Engineer: A phenylalanine sits among the leucines and valines of a long target helix, at the heart of a hydrophobic site. The target is an FtsK gamma domain-containing protein from Cupriavidus, possibly just one domain of it, and the binder is a helical minibinder of 92 residues.

Target sequence: MTGTVVLRDLHLTTPEAFDAAYAEAIRLVHTHRAASISLVQRYLRIGYEPARDLLARMVRETTFVRTMPGGLYMYAPEPLASELKALHGFVTDILLSCERGILDAQAVRQIGLKHALLDYVQRGREPRPTDE

Starting binder: MSRAEELVEKLKRLLEARFILVFVAEHSSPEVKELLNEPIERANIMISEVISMLEPAGFSSSFIKDIEAAESRFNEKFKAIIDKIIKKLKSQ

Backbone model:
């Protein structure tokens, strides 16, 4: 039972099935230290679109899977380090704006976009113009 | 340097960043303060993650003293700069 996944029962048509597949996909990514659509497809015996959706969820919800150019994913070797670097860049720019006497809401939004520490309401509404 | 020492150093940097953001938020307009909530919460999450990575080793009294010392050095290092920033912010 525990070593065998029942194929086709992971149709991902209910929230419970998707959550169960997500937990298993997370386990696979950590075990193999790799985040690829083909890995998830092969081990969970699911299609391309559900496998991609599981990895896209990991990008949104975790620090250990990131996107790469070309629509690829990677298991991030230093997820905490990259987020710490972004946070420190944000703080540095905030302090520079304060020192210059120009910190206002517009400046904070621009600095947040630069470091991907956005007001998530804005980021969720308006995709980048070139990516329409 | 051991993995635990690397994590403690990351924790010090995270606490420093969080302290600065909270300080700026408390001395800024309500709109800026509201915008800084998300970066502060992101820092809180990272702090919790680092603490969770350190928990298997336990928190010794020397670890607590190291964190308190780092906070004290932060306050000394940045007090003059923060005071200058507060003066500029209040003169807006």
């Amino acid at each position: 039972m525990t070593g065998t996944v029942v194929l086709r029962d992971l149709h991902l048509t209910t929230p419970e099935a998707f959550d169960a597949a997500y937990a298993e996909a997370i386990r696979l990514v950590h075990t193999h230290r790799a985040a690829s659509i083909s890995l998830v497809q092969r081990y969970l015996r699911i299609g391309y679109e559900p496998a991609r959706d599981l990895l896209a969820r990991m990008v949104r919800e975790t620090t250990f899977v990131r996107t790469m150019p070309g629509g690829l994913y990677m298991y991030a070797p230093e997820p905490l380090a990259s987020e710490l670097k972004a946070l420190h860049g944000f703080v540095t720019d905030i302090l520079l704006s304060c020192e210059r006497g120009i910190l206002d809401a517009q400046a904070v939004r621009q600095i947040g976009l630069k470091h991907a520490l956005l007001d998530y309401v804005q980021r969720g509404r308006e995709p980048r113009p070139t990516d329409e | 340097m051991s993995r635990a020492e690397e994590l403690v150093e990351k924790l010090k940097r995270l606490l420093e960043a969080r302290f600065i953001l909270v300080f700026v938020a408390e001395h800024s307009s309500p709109e800026v303060k509201e915008l800084l909530n998300e970066p502060i919460e992101r820092a809180n999450i990272m702090i919790s993650e680092v603490i969770s990575m350190l928990e298997p080793a336990g928190f010794s009294s020397s670890f607590i003293k190291d964190i308190e010392a780092a906070e004290s050095r932060f306050n000394e290092k940045f007090k003059a700069i923060i005071d200058k920033i507060i003066k500029k912010l209040k003169s807006q």

How do the two meet?

Analyst: Every structure and binding effect here is inferred by computation, not observed. That phenylalanine is the target's Phe90. Binder helix 1 lies along the target stretch from Leu80 to Cys98, while helix 2 reaches Phe90 from beside it and also covers the target's Ala105, Val108 and Arg109. Mutations are always in the binder, and each variant is compared with the template, the best design so far.

Engineer: What does p.Glu49Ser do, in helix 2?

Analyst: It gives a better predicted binder and becomes the template. The glutamate only grazes the target's Thr63 and Leu80, whereas serine hydrogen-bonds to the Thr63 backbone and rests against Phe64. A short polar side chain probably lets the helix settle closer to this loop, and binder Ser52 gains a hydrogen bond to target His30.

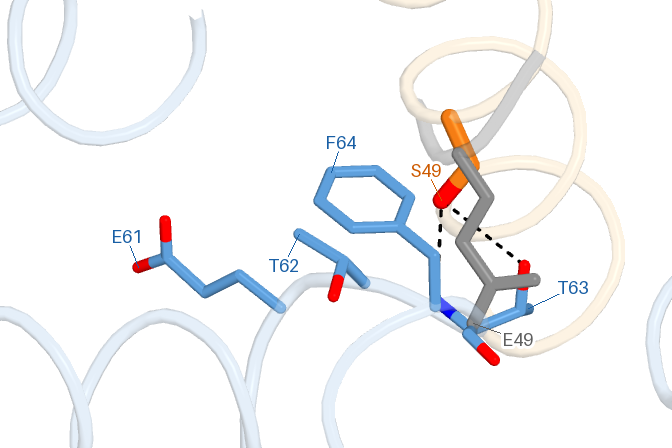
Close-up of p.Glu49Ser near target Thr63 and Phe64, with the old binder laid onto the new pose, the old side chain gray, the new one orange and target residues blue. In every panel, a dashed line is a polar contact in that particular model; a bond that most other predictions lack is treated as absent in the text.

Engineer: And p.Pro39Ala/p.Arg42Lys/p.Ile45Lys/p.Met53Ile, all in helix 2?

Analyst: This is a better predicted binder, and all four carry forward. Ala39 keeps proline's contact with target Phe90. Position 42 trades a salt bridge to target Glu83 for a hydrogen bond to the Leu117 backbone. Lys45 lies along target Arg60, Glu61 and Thr62 and bonds to the Val59 backbone, which isoleucine's side chain cannot do. Position 53 shifts from target His30 and Phe64 to Glu78, which also gains salt bridges from binder Arg3 and Lys10. No single mutation can claim the gain.

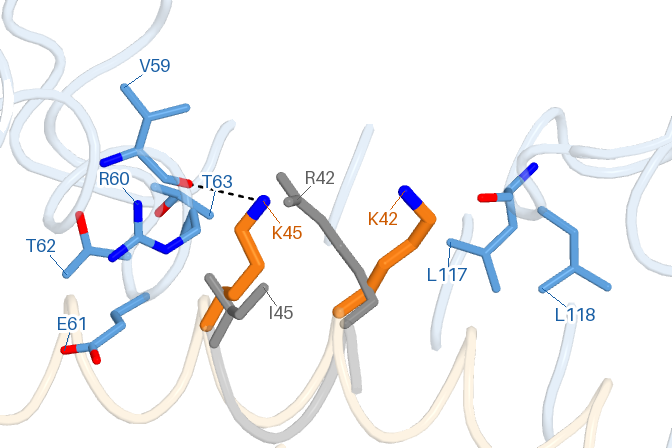
Close-up of p.Ile45Lys and p.Arg42Lys with target Val59 to Thr63, Leu117 and Leu118.

Engineer: What about p.Leu14Ala, in helix 1?

Analyst: The result is a poorer predicted binder. Leucine sits against the target's Leu84, which alanine hardly reaches, so the likely cost is lost hydrophobic packing.

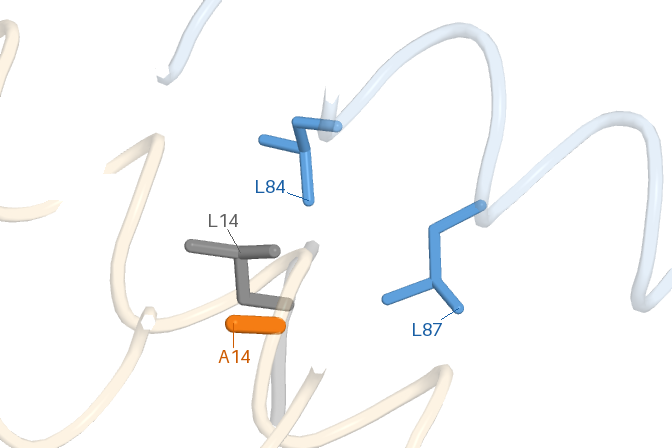
Close-up of p.Leu14Ala with target Leu84 and Leu87.

Engineer: How does p.Arg3Gln/p.Leu35Met/p.Glu38Asn/p.Ala43Arg fare?

Analyst: It is a far poorer predicted binder, with no reliable placement on the target. In the template, Arg3 pairs with target Glu78, Leu35 covers Ala105, Val108 and Arg109, and Ala43 touches Leu87, while Glu38 is marginal. Arginine may be too bulky at 43, but the effects cannot be separated.

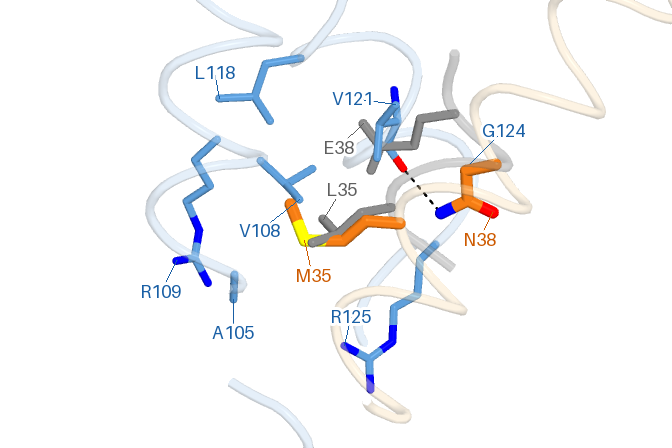
Close-up of p.Leu35Met and p.Glu38Asn with target residues including Ala105, Val108, Arg109 and Leu118.

Engineer: Does p.Lys79Arg matter, in helix 4?

Analyst: Predicted binding is about the same, so the template stays. Neither side chain keeps any hold on the target, and the charge is conserved.

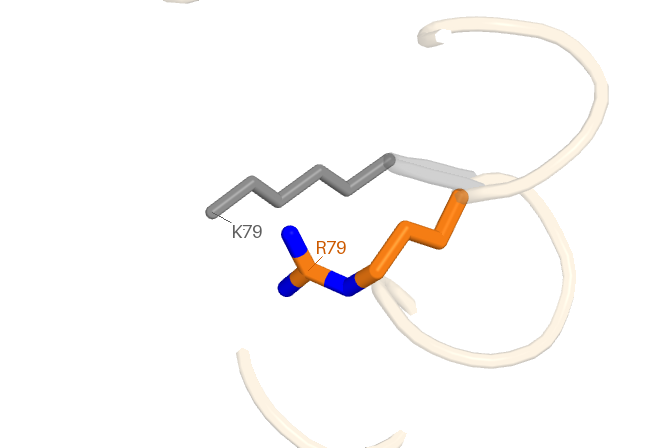
Close-up of p.Lys79Arg, with no target residue near enough to draw.

Engineer: What happens with p.Lys45Ile/p.Ser49Glu?

Analyst: Restoring these starting residues makes a poorer predicted binder. Ile45 touches target Thr63 but loses the bond to the Val59 backbone. Glu49 leans on target Phe64 without serine's hydrogen bonds to Thr63 and Phe64. Together they suggest that this loop rewards polar groups placed to meet its backbone.

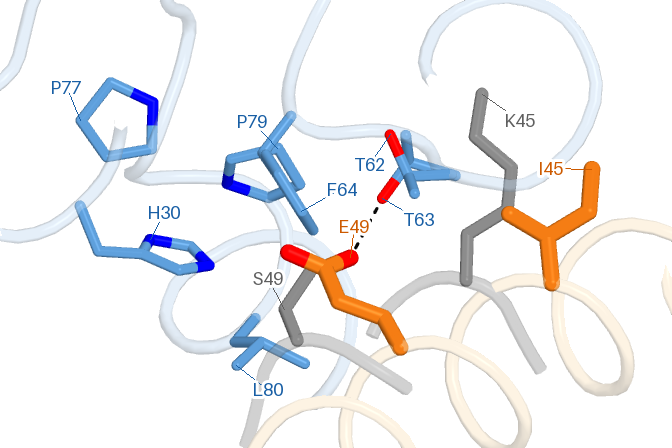
Close-up of p.Ser49Glu and p.Lys45Ile with target residues including Thr62, Thr63, Phe64 and Pro79.

Engineer: And p.Arg3Asp, near the start of helix 1?

Analyst: That is a poorer predicted binder. The salt bridge to target Glu78 disappears, and aspartate finds no lasting partner. An acid probably suits this spot badly because it shares the glutamate's charge.

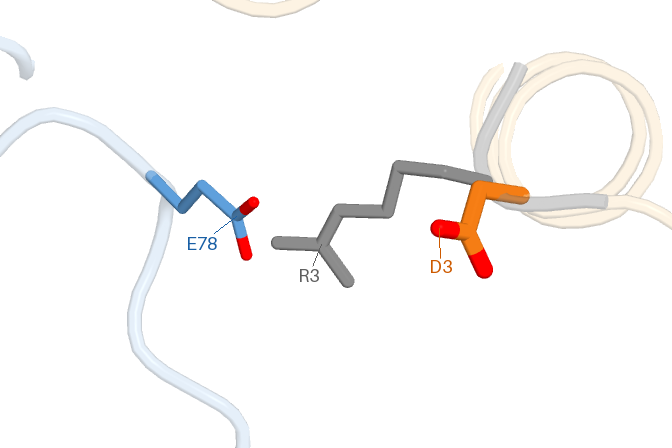
Close-up of p.Arg3Asp with target Glu78.

Engineer: What comes of p.Ile85Asn/p.Lys88Asn, in helix 4?

Analyst: The variant is neither a better nor a poorer predicted binder, and is not kept. Asn85 retains isoleucine's contact with target Cys98 and adds a bond to its backbone. Asn88 meets target Gly101, where lysine only skims Glu99. New contacts at this edge bring no evident gain.

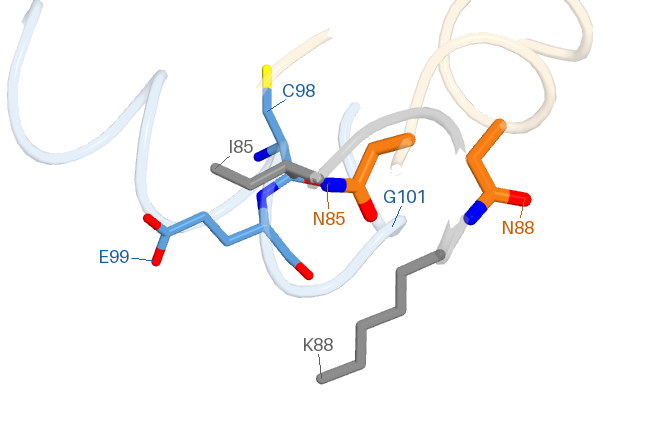
Close-up of p.Ile85Asn and p.Lys88Asn with target Cys98, Glu99 and Gly101, the old binder laid onto the new pose.

Engineer: How about p.Asp83Glu, in the same helix?

Analyst: It leaves predicted binding essentially unchanged, and the template stands. Neither acid engages the target. Binder Lys45 switches its backbone partner from target Val59 to Arg60, apparently at no cost.

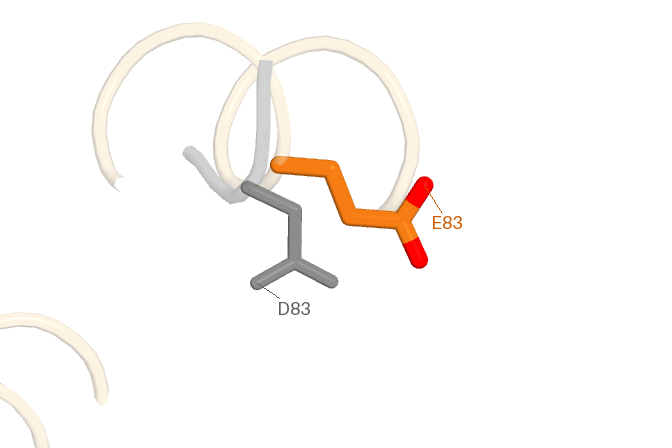
Close-up of p.Asp83Glu, with no target residue within drawing range.

Engineer: What does p.Glu31Asp/p.Leu36Gln/p.Ala39Lys/p.Ser49Val give?

Analyst: A far poorer predicted binder, whose position on the target is uncertain. The template's Leu36 and Ala39 both touch target Phe90, so polar replacements plausibly spoil that hydrophobic patch. Aspartate also shortens the side chain that pairs with target Arg109, and valine lacks the hydroxyl of binder Ser49. Any of these could contribute.

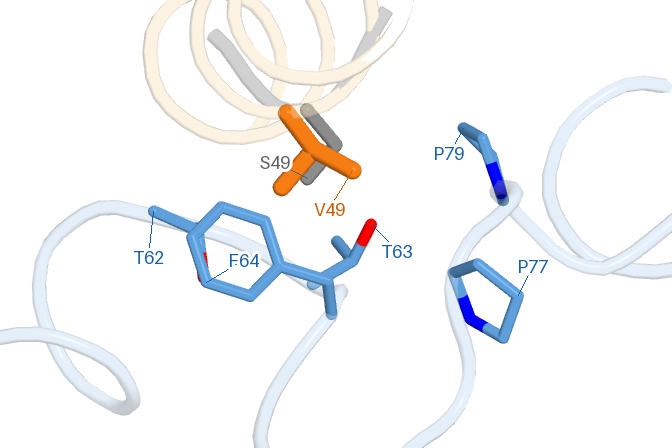
Close-up of p.Ser49Val with target Thr62 to Phe64, Pro77 and Pro79, the variant laid onto the template's pose.

Engineer: And p.Lys10Pro/p.Asn44Val/p.Ser48Asn/p.Ile53Gln?

Analyst: Here the predicted binder is poorer. Pro10 touches target Leu80 in place of lysine's contacts with Glu78 and Leu84, and proline may distort helix 1. Gln53 and binder Arg3 and Leu7 also lose target Glu78. Val44 stays clear of the target, and a new bond from Asn48 to the target's Glu61 backbone evidently does not compensate.

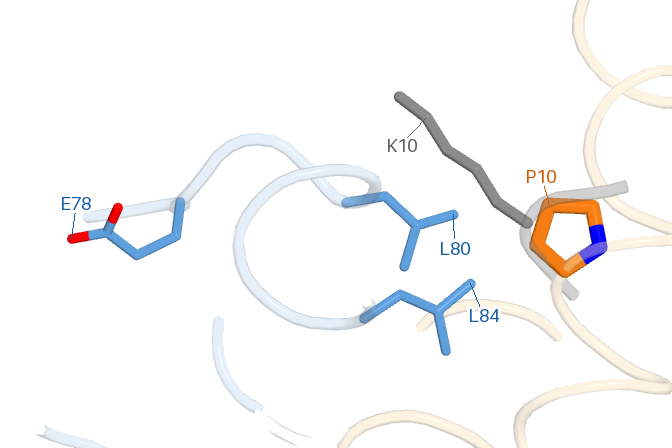
Close-up of p.Lys10Pro with target Glu78, Leu80 and Leu84.

Engineer: Where does p.Ser28Pro/p.Leu35Ile/p.Glu38Gln/p.Lys45Arg land?

Analyst: It comes out a poorer predicted binder. Arg45 still lies along target Arg60 to Thr62, but without the bond to Val59. Ile35 exchanges target Ala105 for Leu118, loop residue Pro28 loses a faint touch on target Leu103, and Gln38 remains peripheral. The lost bond may matter, though it is not isolated here.

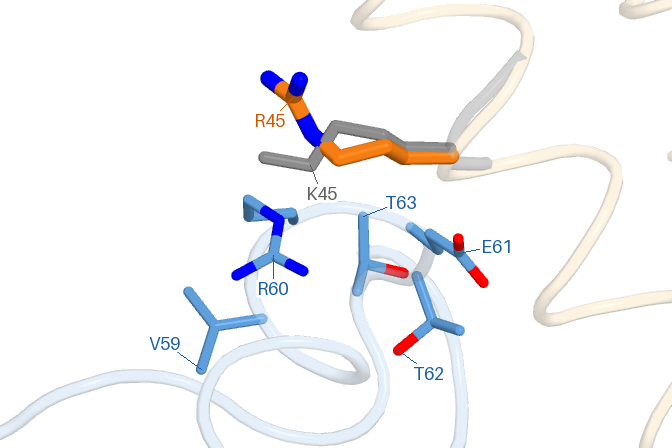
Close-up of p.Lys45Arg with target Val59 to Thr63.

Engineer: What about p.Leu14Tyr/p.Val24Leu, both in helix 1?

Analyst: The pair makes a far poorer predicted binder. Tyr14 reaches beyond target Leu84 to Pro79 and Leu87, yet Leu24 only brushes Ile94 and Cys98, where valine fits closely. Larger side chains may prop the helix away from the target, though either could be responsible.

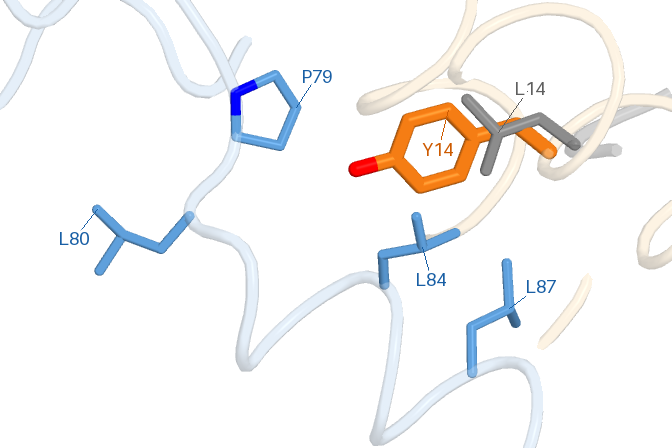
Close-up of p.Leu14Tyr with target Pro79, Leu80, Leu84 and Leu87.

Engineer: And p.Leu35Ile alone?

Analyst: It is an equally good predicted binder, more or less, and the template keeps leucine. Isoleucine covers the same target residues, Ala105, Val108 and Arg109. The earlier loss with Ile35 therefore probably involved its companion mutations.

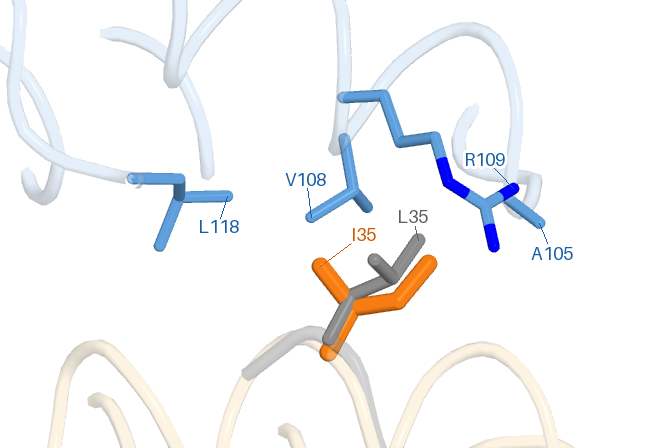
Close-up of p.Leu35Ile with target Ala105, Val108, Arg109 and Leu118.

Engineer: How does p.Glu6Gln/p.Glu38Leu/p.Met46Ile/p.Ile53Glu compare?

Analyst: It is a poorer predicted binder. Methionine at 46 spans target Pro79, Glu83 and Leu87, while isoleucine keeps only Glu83. Glu53 leaves target Glu78, perhaps repelled, and binder Arg3, Leu7 and Lys10 lose it too. Leu38 finds target Val121 and Arg125, seemingly too little to offset this, and position 6 stays out of contact.

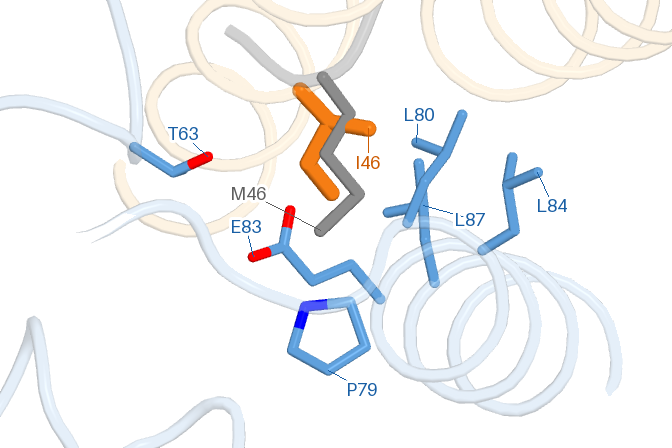
Close-up of p.Met46Ile with target residues including Pro79, Glu83 and Leu87.

Engineer: What does p.Lys45Phe do?

Analyst: Phenylalanine makes for a poorer predicted binder. The ring retains target Thr62 but loses Arg60, Glu61 and the bond to Val59. This single mutation supports the idea that lysine's reach and amino group suit the loop.

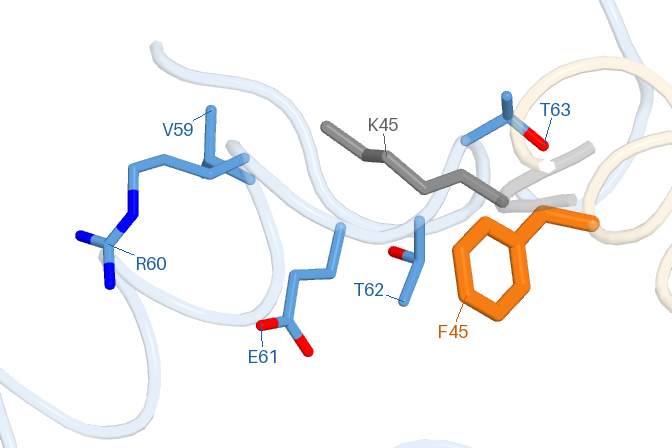
Close-up of p.Lys45Phe with target Val59 to Thr63.

Engineer: And p.Ser48Ala/p.Phe78Glu, in helices 2 and 4?

Analyst: This variant is a better predicted binder and becomes the template. The contacts do not explain why. Ala48, like serine, just skirts target Glu61 and Thr62, and binder position 78 has no stable contact with either side chain. Binder Lys42 even loses its bond to target Leu117, so that bond looks dispensable.

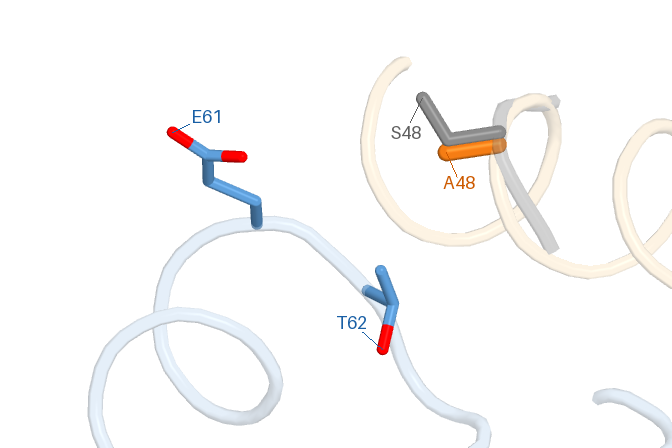
Close-up of p.Ser48Ala with target Glu61 and Thr62.

Engineer: What follows from p.Leu7Val/p.Lys45Leu/p.Ile53Val/p.Leu89Ile?

Analyst: A far poorer predicted binder. Val7 and Val53 largely withdraw from target Glu78, and Val53 scarcely reaches Pro77. Leu45 gives up lysine's hold on target Val59 to Thr62, while Ile89 drops a faint contact with Leu95. Binder Ser52 also loses target His30. That end of the interface seems to loosen as a whole.

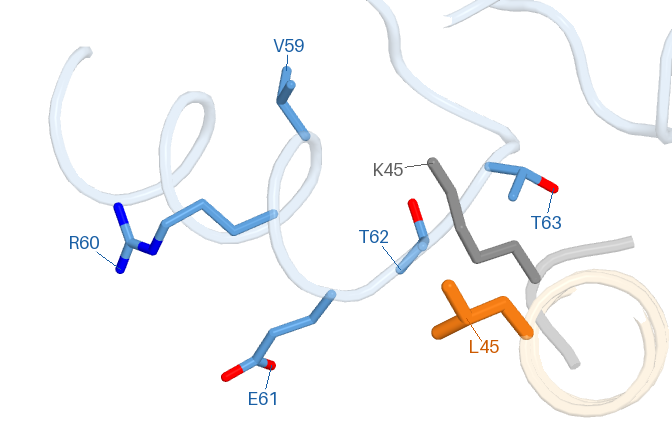
Close-up of p.Lys45Leu with target Val59 to Thr63.

Engineer: And p.Arg13Ser/p.Leu21Met/p.Val32Tyr/p.Leu35Ser?

Analyst: It is a far poorer predicted binder, and no dependable complex emerges. In the template, Arg13 meets target His88, Leu21 meets Phe90 and Val91, and Val32 and Leu35 flank Ala105. Tyrosine may crowd that patch while serine leaves it uncovered, but neither is tested alone.

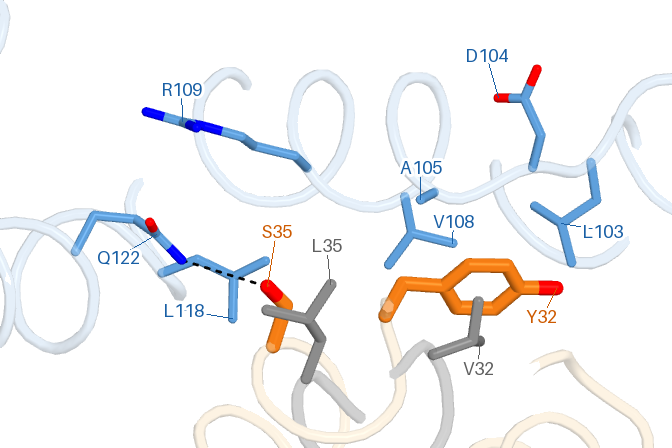
Close-up of p.Val32Tyr and p.Leu35Ser with target residues including Asp104, Ala105, Val108 and Arg109.

Engineer: Which design is best overall?

Analyst: The one carrying p.Pro39Ala/p.Arg42Lys/p.Ile45Lys/p.Ser48Ala/p.Glu49Ser/p.Met53Ile/p.Phe78Glu. It is a far better predicted binder than the start, with a confidently modelled interface.

Final binder: MSRAEELVEKLKRLLEARFILVFVAEHSSPEVKELLNEAIEKANKMIASVISILEPAGFSSSFIKDIEAAESRFNEKEKAIIDKIIKKLKSQ

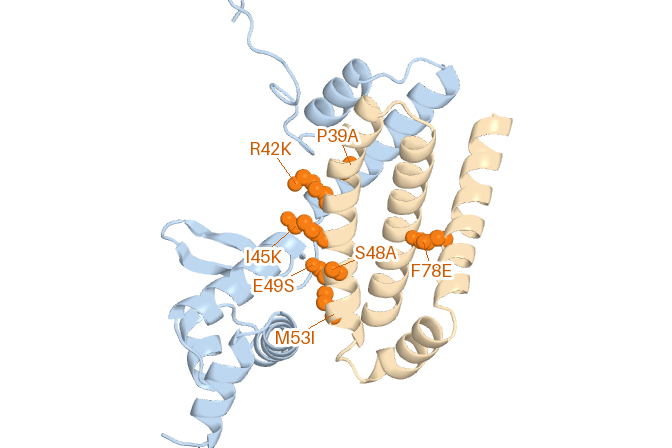
The whole final complex, with the target pale blue, the binder pale orange and side chains that differ from the start as orange spheres.

Engineer: So what does this target want from a binder?

Analyst: The predictions favor a closely fitted hydrophobic center. Binder Leu14 covers target Leu84, while Ile20, Leu21, Val24, Leu36 and Ala39 cover the surface around target Phe90, Val91 and Ile94. Ala43 and Met46 meet target Leu87. Either leucine or isoleucine serves at binder position 35, beside the salt bridge from Glu31 to target Arg109.

At the target's Val59 to Phe64 stretch, they favor side chains that hydrogen-bond to backbone, namely lysine at 45 and serine at 49. Around target Glu78 they favor positive charge from binder Arg3 and Lys10, supported by Leu7 and Ile53.

They argue against shrinking Leu14, putting an acid at 3 or replacing Lys45 with a hydrophobic residue. Bulky or polar substitutions in the center also look risky, though that evidence comes from combined mutations.